Biochemist: The target is a putative integron gene cassette protein from an unclassified Hyphomicrobium.

Target sequence: MTNEPRHRRTGETLSEVIAQHPNELPYDAVALMHIVPTGRVNFGLTGDALTDYVRRSVRALLEAGAVPVTHIPGNGYEFTYETKYGSTIDEITEGVVKEWLTLPDDPLVLAGEGAWFARPDPKFPKYVKLD

Starting minibinder: MRKPTIKDVEELLEEMEESNHPSKVLEKLLKMIKQFKDEEVLDRIFELVRRQVEKAAEKEDEHSKRIVFMLYIIIDEFQYARRKRRARQ

Predicted starting complex, target first:
Amino acid sequence: MTNEPRHRRTGETLSEVIAQHPNELPYDAVALMHIVPTGRVNFGLTGDALTDYVRRSVRALLEAGAVPVTHIPGNGYEFTYETKYGSTIDEITEGVVKEWLTLPDDPLVLAGEGAWFARPDPKFPKYVKLD
Amino acid sequence: MRKPTIKDVEELLEEMEESNHPSKVLEKLLKMIKQFKDEEVLDRIFELVRRQVEKAAEKEDEHSKRIVFMLYIIIDEFQYARRKRRARQ
């Protein structure tokens, strides 16, 4: 899309940034703290546009095989499967966005708050521990 | 539990640079930075993060690019915090 907004530092389009979120999954977990500030600050998104960007970003992660996860206390790299958002991509996406919108609109609120995503895969045993 | 210091922030920035899984270190940094209330101290932390970005950006490998991305998330949160403070004043 030739008229999409561009990232203020890198020149990447919004669609390119959304498509890149899954690129981290082979190496690390991805959380809303990676997603929301980029849209808010580097694309200037607010309101419904910010919400749509977050929804699209979450969907991109899920379509790439990520699942919602939560931390095991005392272990920074093992996670358990988070089931509270539902089971389908649509249910999870809506649940994550709904939860995010209940958080205070204060700086640094997303310092680990809200959804985390990791790809369950034998290549990443330290990040996901499914039952 | 004692209050965090700028030294604690510096140690986490060093930890992130060496980490194979920097997302967890980023979470720790953001939670720690949130505890500082003094604007002058927060400005000093912001300058530390900017200097760390410059250091990491000198390398061109993929690990360093991921570290730079994580550090810019902190910078973005600082910029958002500044805008929110000014809007409330």
């Amino acid at each position: 899309m030739t008229n999409e907004p561009r990232h203020r530092r890198t020149g990447e389009t919004l669609s390119e940034v959304i498509a890149q979120h899954p690129n981290e999954l082979p190496y690390d977990a991805v959380a809303l703290m990676h997603i929301v500030p980029t849209g808010r600050v580097n694309f200037g998104l607010t309101g419904d546009a910010l919400t749509d960007y977050v929804r699209r970003s979450v969907r991109a992660l899920l379509e790439a095989g990520a699942v919602p996860v939560t931390h095991i206390p005392g272990n920074g790299y093992e996670f358990t499967y988070e089931t509270k958002y539902g089971s389908t991509i649509d249910e999870i996406t809506e649940g994550v966005v709904k939860e995010w919108l209940t958080l205070p609109d204060d700086p640094l609120v997303l310092a680990g708050e809200g959804a985390w995503f990791a790809r369950p895969d034998p290549k990443f045993p330290k990040y996901v521990k499914l039952d | 539990m004692r209050k965090p210091t700028i030294k604690d922030v510096e140690e986490l920035l060093e930890e992130m640079e060496e980490s194979n899984h920097p997302s967890k270190v980023l979470e720790k940094l953001l939670k720690m930075i949130k505890q500082f209330k003094d604007e002058e101290v927060l400005d000093r932390i912001f300058e530390l993060v900017r200097r760390q970005v410059e250091k990491a950006a000198e390398k061109e490998d993929e690990h360093s690019k991921r570290i730079v991305f994580m550090l810019y998330i902190i910078i973005d949160e600082f910029q958002y915090a500044r805008r929110k403070r000014r809007a409330r004043q």

Structural biologist: All structures and effects on binding here are computed by a model, and none is measured.

Biochemist: What does the first trial, p.Ser23Ala/p.Lys24Leu, do?

Structural biologist: It is predicted to strengthen binding greatly, and becomes the current lead. In the binder's second helix, Ala23 gives up serine's side-chain hydrogen bond to target Asp28 but keeps the backbone one. Leu24 loses lysine's hydrogen bond to target His71, stays against that ring and Tyr77, and reaches Trp116. This aromatic patch plausibly suits nonpolar side chains, though neither mutation is tested alone.

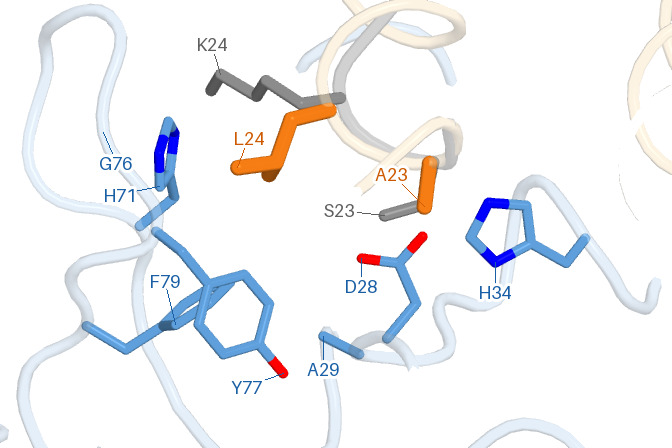
In p.Ser23Ala/p.Lys24Leu, old side chains are gray, new ones orange, and target residues, including Asp28, His71 and Tyr77, blue. The close-ups each come from a single predicted structure, whose polar contacts are dashed; only those that persist from model to model count as bonds in the text.

Biochemist: What about p.His21Tyr/p.Lys34Pro?

Structural biologist: That variant is far less likely to bind, by the model, which cannot place it reliably. In the lead, the binder's loop residue His21 hydrogen-bonds to the backbone of target Tyr27, and Lys34 to those of target Leu108 and Ala111. Proline cannot supply such bonds and may distort the second helix, but tyrosine could share the blame.

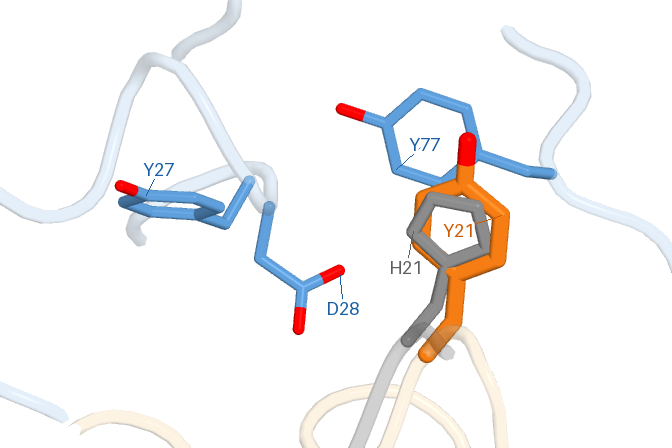
The p.His21Tyr mutation is overlaid on the lead's pose beside target Tyr27, Asp28 and Tyr77.

Biochemist: And p.Glu27Trp/p.Asp76Met?

Structural biologist: It underperforms badly in silico, with no trustworthy docking. The lead's Glu27 lies against target Met33 and Trp116, while its Asp76, in the fourth helix, meets target Pro37 and Val41 and hydrogen-bonds to Asn42. Both replacements are larger, so crowding is one possible cause.

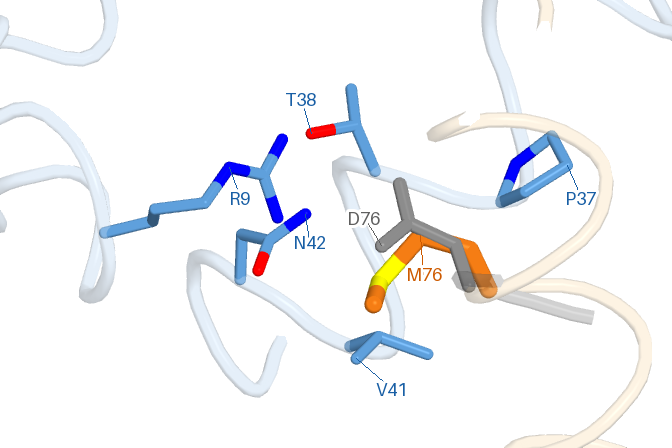
The p.Asp76Met mutation is laid onto the lead's pose near target Pro37, Val41 and Asn42.

Biochemist: How does p.Glu27Asp/p.Tyr72Lys fare?

Structural biologist: It is a poorer predicted binder. The shorter Asp27 hydrogen-bonds to the backbone of target Gly112 but leaves Met33, as does binder Leu26. In the fourth helix, Tyr72 rests against target Arg9, whereas Lys72 finds no lasting partner, perhaps because like charges repel. Either loss could matter.

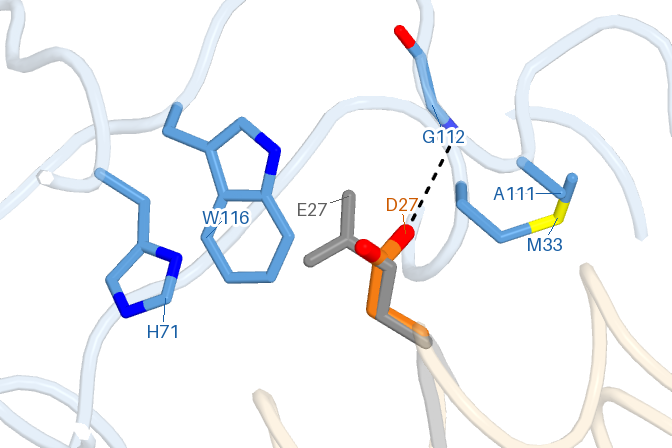
The p.Glu27Asp mutation is shown with target Met33, Gly112 and Trp116.

Biochemist: What happens with p.Ala23Ser/p.Asp76Ala?

Structural biologist: The pair is predicted to be very damaging, and its position on the target is uncertain. Serine returns a polar group beside target Asp28 and Trp116, and alanine cannot make aspartate's hydrogen bond to target Asn42. Since the starting design docks with Ser23, these contacts don't readily explain so large a drop.

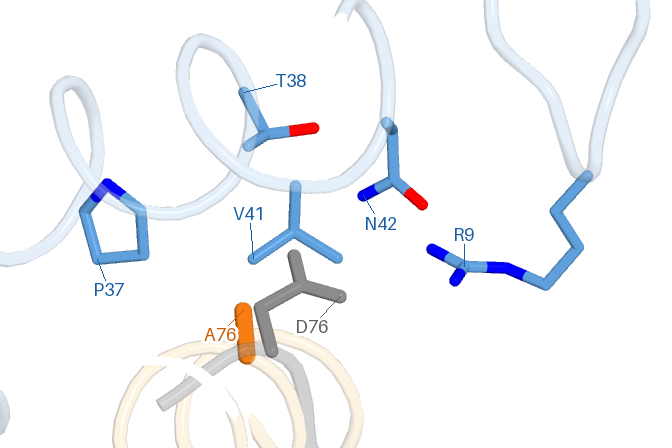
The p.Asp76Ala mutation is superimposed on the lead's pose by target Pro37, Val41 and Asn42.

Biochemist: What does p.Ala23Leu/p.Glu77Asp give?

Structural biologist: A much poorer predicted binder, without a dependable placement. Leucine may be too big for alanine's spot against target Asp28 and Trp116. The lead's Glu77, in the fourth helix, forms a salt bridge with target Arg40 and a hydrogen bond to the Leu108 backbone. Aspartate keeps the charge but may lack the reach.

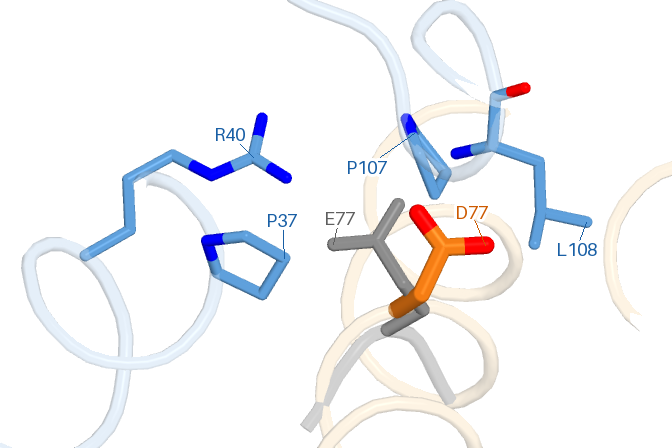
The p.Glu77Asp mutation is overlaid on the lead's pose with target Arg40, Pro107 and Leu108.

Biochemist: And p.Lys31Tyr/p.Arg66Asn?

Structural biologist: It is predicted to weaken binding sharply, and no convincing complex emerges. In the lead, Lys31 of the second helix touches target Ala111, while Arg66 of the fourth lies along target Tyr27 and pairs with Glu24. Short, neutral asparagine cannot form that salt bridge, though the bulky new tyrosine may also contribute.

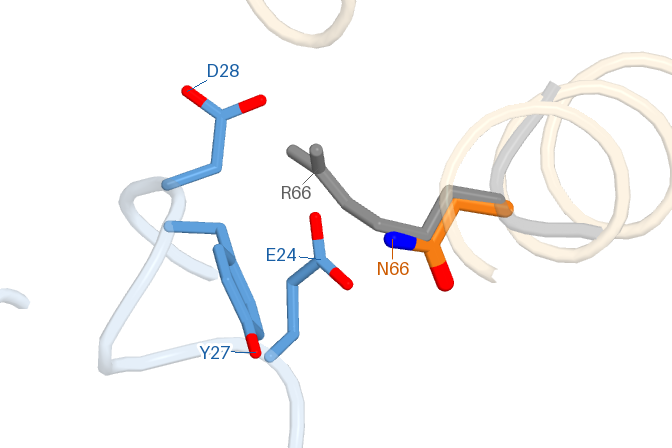
The p.Arg66Asn mutation is laid onto the lead's pose near target Glu24, Tyr27 and Asp28.

Biochemist: What comes of p.Pro22Ile/p.Leu24Met?

Structural biologist: It underperforms by a wide margin in silico. At the start of the second helix, proline only grazes target Asp28, whereas Ile22 makes a backbone hydrogen bond to it. Met24 keeps leucine's partners and adds target Gly76, Phe79 and Leu130, though binder Ala23 leaves target Trp116. The contacts don't explain the result, and more contact need not mean a better design.

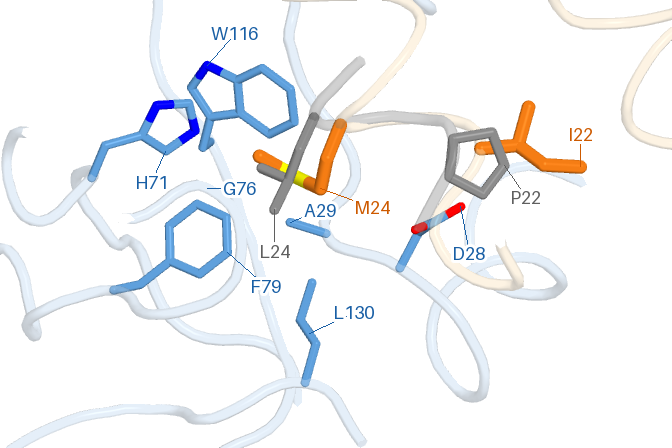
The p.Pro22Ile/p.Leu24Met pair is shown with target Asp28, His71, Phe79, Trp116 and Leu130.

Biochemist: How about p.Ile73Leu/p.Tyr80Leu, both in the fourth helix?

Structural biologist: By the model, that design is much less likely to bind. Leu73 meets target His34, as isoleucine does. However, Tyr80 lies against target Arg40 and Pro107 and hydrogen-bonds to Asp105, while Leu80 merely brushes Val41. Losing the ring and its hydroxyl is the likelier cause, although it isn't isolated.

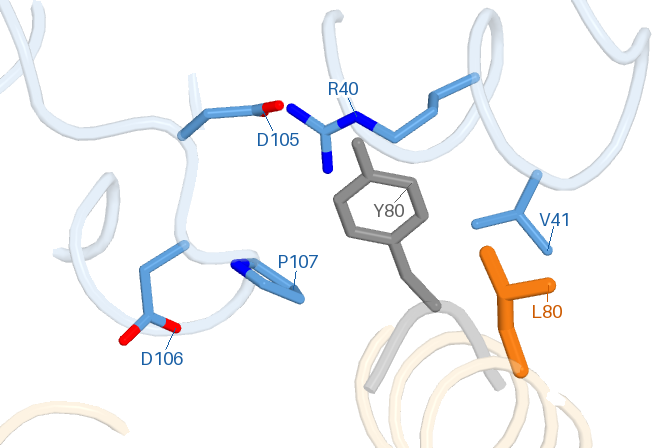
The p.Tyr80Leu mutation is shown among target Arg40, Val41, Asp105 and Pro107.

Biochemist: And p.Lys34Gly/p.Tyr72Phe?

Structural biologist: Those mutations are predicted to be highly damaging. Phe72 retains tyrosine's contact with target Arg9. Gly34 loses lysine's hold on the backbone of target Leu108 and Ala111, and binder Leu30 and Lys31 slip off those residues too. That suggests lysine secures this edge of the interface, though the missing tyrosine hydroxyl could also count.

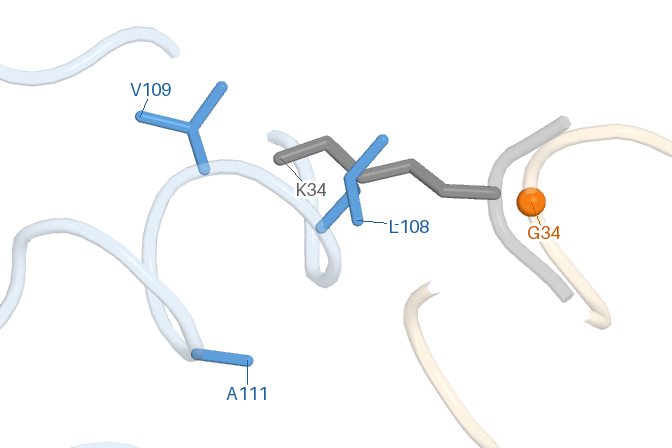
The p.Lys34Gly mutation is shown beside target Leu108, Val109 and Ala111.

Biochemist: What is the result for p.Asp76Ala/p.Gln79Glu?

Structural biologist: It outperforms the current lead in silico and replaces it, with Ala23 and Leu24 retained. Ala76 gives up the hydrogen bond to target Asn42 but stays against nonpolar Pro37 and Val41. One helical turn along, Gln79 touches target Val41, whereas Glu79 forms salt bridges with target Arg8 and Arg9. Charge pairing plausibly helps, though the credit can't be divided. Ala76 also appears in the damaging pair with Ser23, so its company evidently matters.

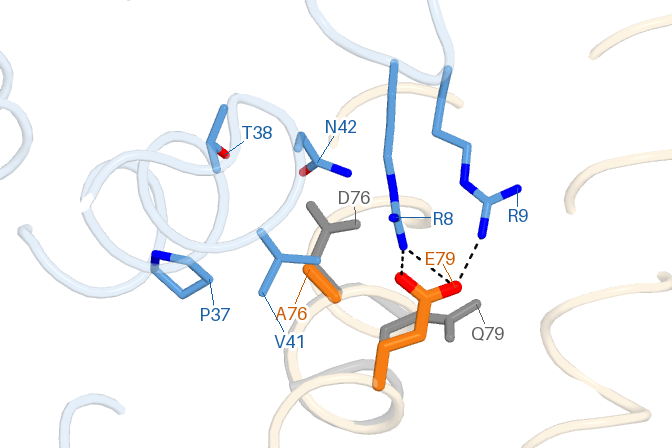
The p.Asp76Ala/p.Gln79Glu pair is shown with target Arg8, Arg9, Pro37, Val41 and Asn42.

Biochemist: What does p.Ile73Met/p.Glu77Arg do to that design?

Structural biologist: It is predicted to weaken binding severely, leaving the docking unresolved. The lead's Ile73 fits against target His34 and Pro37, and methionine changes that shape. Arginine at binder position 77 puts a positive charge where glutamate pairs with target Arg40, so repulsion is a reasonable suspect.

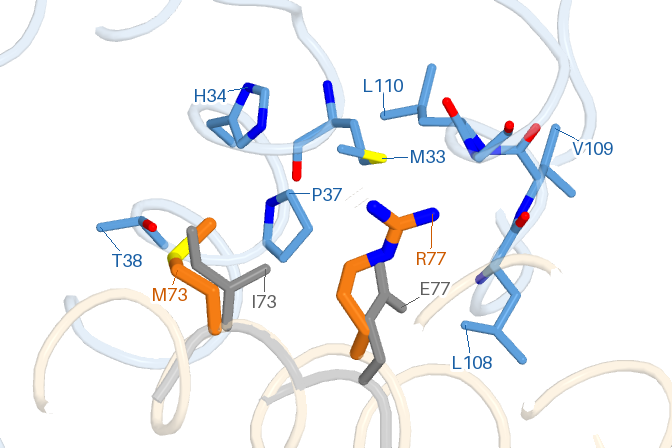
The p.Ile73Met/p.Glu77Arg pair is overlaid on the lead's pose near target His34, Pro37 and Leu108.

Biochemist: And p.Phe46Tyr/p.Phe69Arg?

Structural biologist: It is predicted to be tolerated, with no clear gain, so the lead stays. Phe46, in the third helix, has no regular target partner, and tyrosine only skims target Arg9. In the fourth helix, Phe69 sits against target Val17 and Thr38, while Arg69 instead meets Gln20 and forms a salt bridge with Glu12. The exchange may roughly balance.

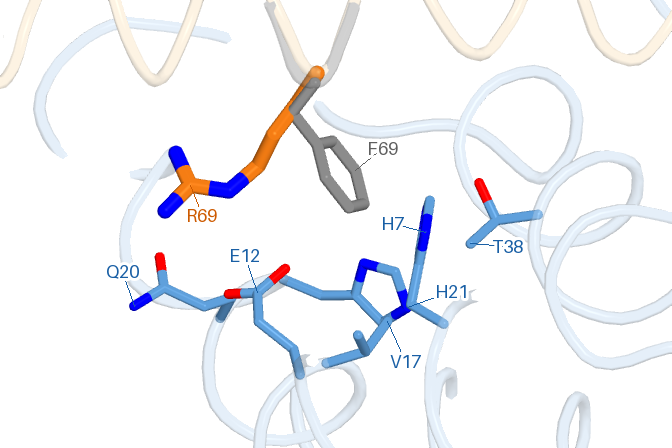
The p.Phe69Arg mutation is shown with target Glu12, Val17, Gln20 and Thr38.

Biochemist: What about p.Phe69Arg/p.Ile75Leu?

Structural biologist: Predicted binding is essentially unchanged, and neither mutation is kept. Arg69 makes the same trade, and nearby Leu75 lies more fully against target Arg9 than isoleucine does, while binder His21 loses target Leu130 and Asp131. Position 69 appears to accept either a nonpolar or a charged solution.

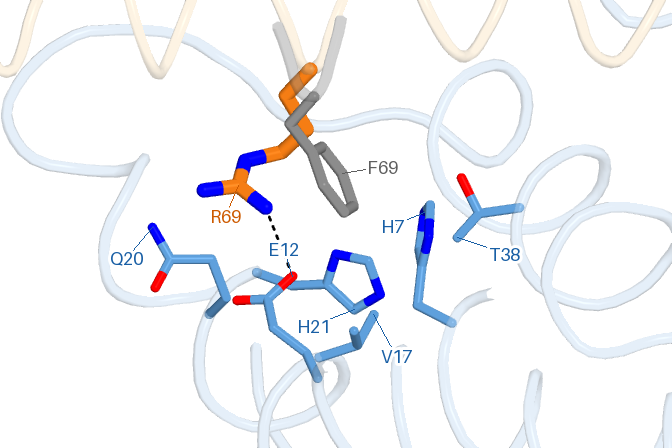
Here p.Phe69Arg, from the variant with p.Ile75Leu, appears near target Glu12, Val17, Gln20 and Thr38.

Biochemist: How does p.Glu27Ala/p.Met70His compare?

Structural biologist: It performs on a par with the lead in silico and isn't carried forward. Ala27 loses glutamate's hydrogen bond to target His71 but still touches Met33 and Trp116. In the fourth helix, His70 swaps methionine's contact with target Glu24 for a hydrogen bond to His34. The acid at binder position 27 seems dispensable, unless histidine compensates.

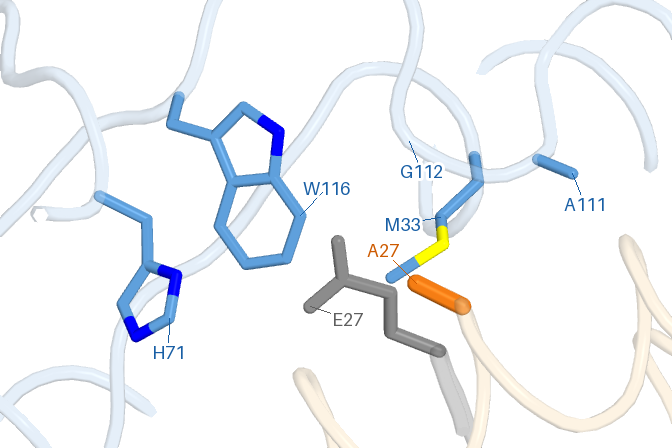
The p.Glu27Ala mutation is shown with target Met33, His71 and Trp116.

Biochemist: And p.Pro22Leu/p.Met70His?

Structural biologist: By the model, it is about as likely to bind as the lead, which stands. Leu22 gains a backbone hydrogen bond to target Asp28, while His70 now only glances off target Glu24, Asp28 and His34, without its hydrogen bond. Proline is apparently not essential at binder position 22.

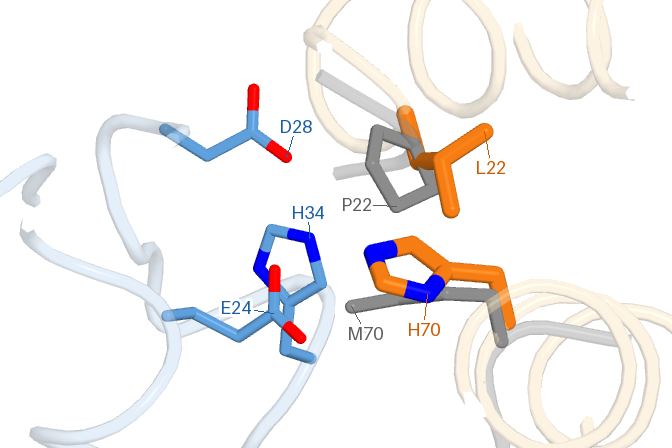
The p.Pro22Leu/p.Met70His pair is shown beside target Glu24, Asp28 and His34.

Biochemist: What happens with p.Lys34Asp/p.Tyr80Arg?

Structural biologist: It is a far poorer predicted binder, with no credible docked arrangement. Aspartate cannot donate lysine's hydrogen bond to the backbone of target Leu108. Arginine removes the ring lying across target Arg40, Val41 and the Asp105 to Pro107 loop, and may be repelled by Arg40. Either could be responsible.

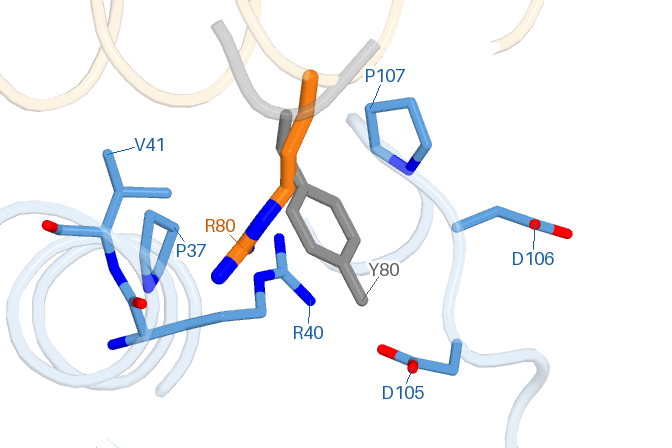
The p.Tyr80Arg mutation is laid onto the lead's pose among target Arg40, Val41, Asp105 and Pro107.

Biochemist: Which design comes out best overall?

Structural biologist: The one carrying p.Ser23Ala/p.Lys24Leu/p.Asp76Ala/p.Gln79Glu. It is a far better predicted binder than the start, with a confidently modelled interface.

Its sequence is: MRKPTIKDVEELLEEMEESNHPALVLEKLLKMIKQFKDEEVLDRIFELVRRQVEKAAEKEDEHSKRIVFMLYIIIAEFEYARRKRRARQ

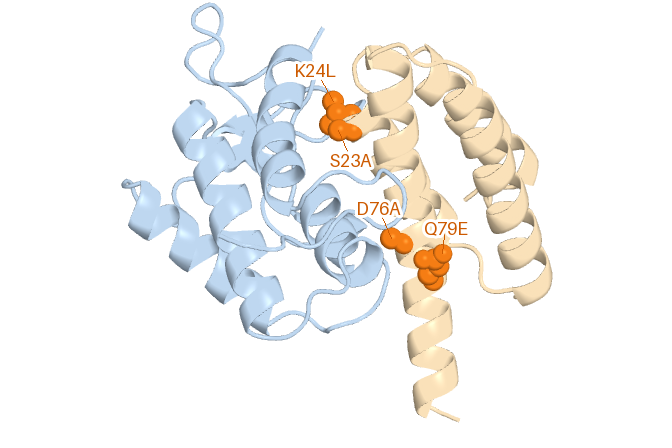
The whole final complex shows the target in pale blue, the binder in pale orange and side chains differing from the start as orange spheres.

Biochemist: So what does this target want from a binder?

Structural biologist: The predictions favor an interface carried by the second and fourth helices, although paired mutations make each assignment an inference. On the second, they favor small Ala23 by target Asp28, nonpolar Leu24 against target Tyr77, Phe79 and Trp116, contact from position 27 to target Met33, and Lys34 reaching the target's Leu108 backbone.

On the fourth, they favor matched charges: Arg66 facing target Glu24, full-length Glu77 facing target Arg40, and Glu79 facing target Arg8 and Arg9. Alongside these go Ile73 against target His34 and Pro37, small Ala76 against Pro37 and Val41, and aromatic Tyr80 hydrogen-bonding to target Asp105. Binder positions 46, 69, 70 and 75 look more permissive.

The predictions argue against extra bulk at binder positions 23, 27 and 76, positive charge at 72, 77 or 80 beside the target's arginines, shortening Arg66 or Glu77, and giving up Lys34 or Tyr80.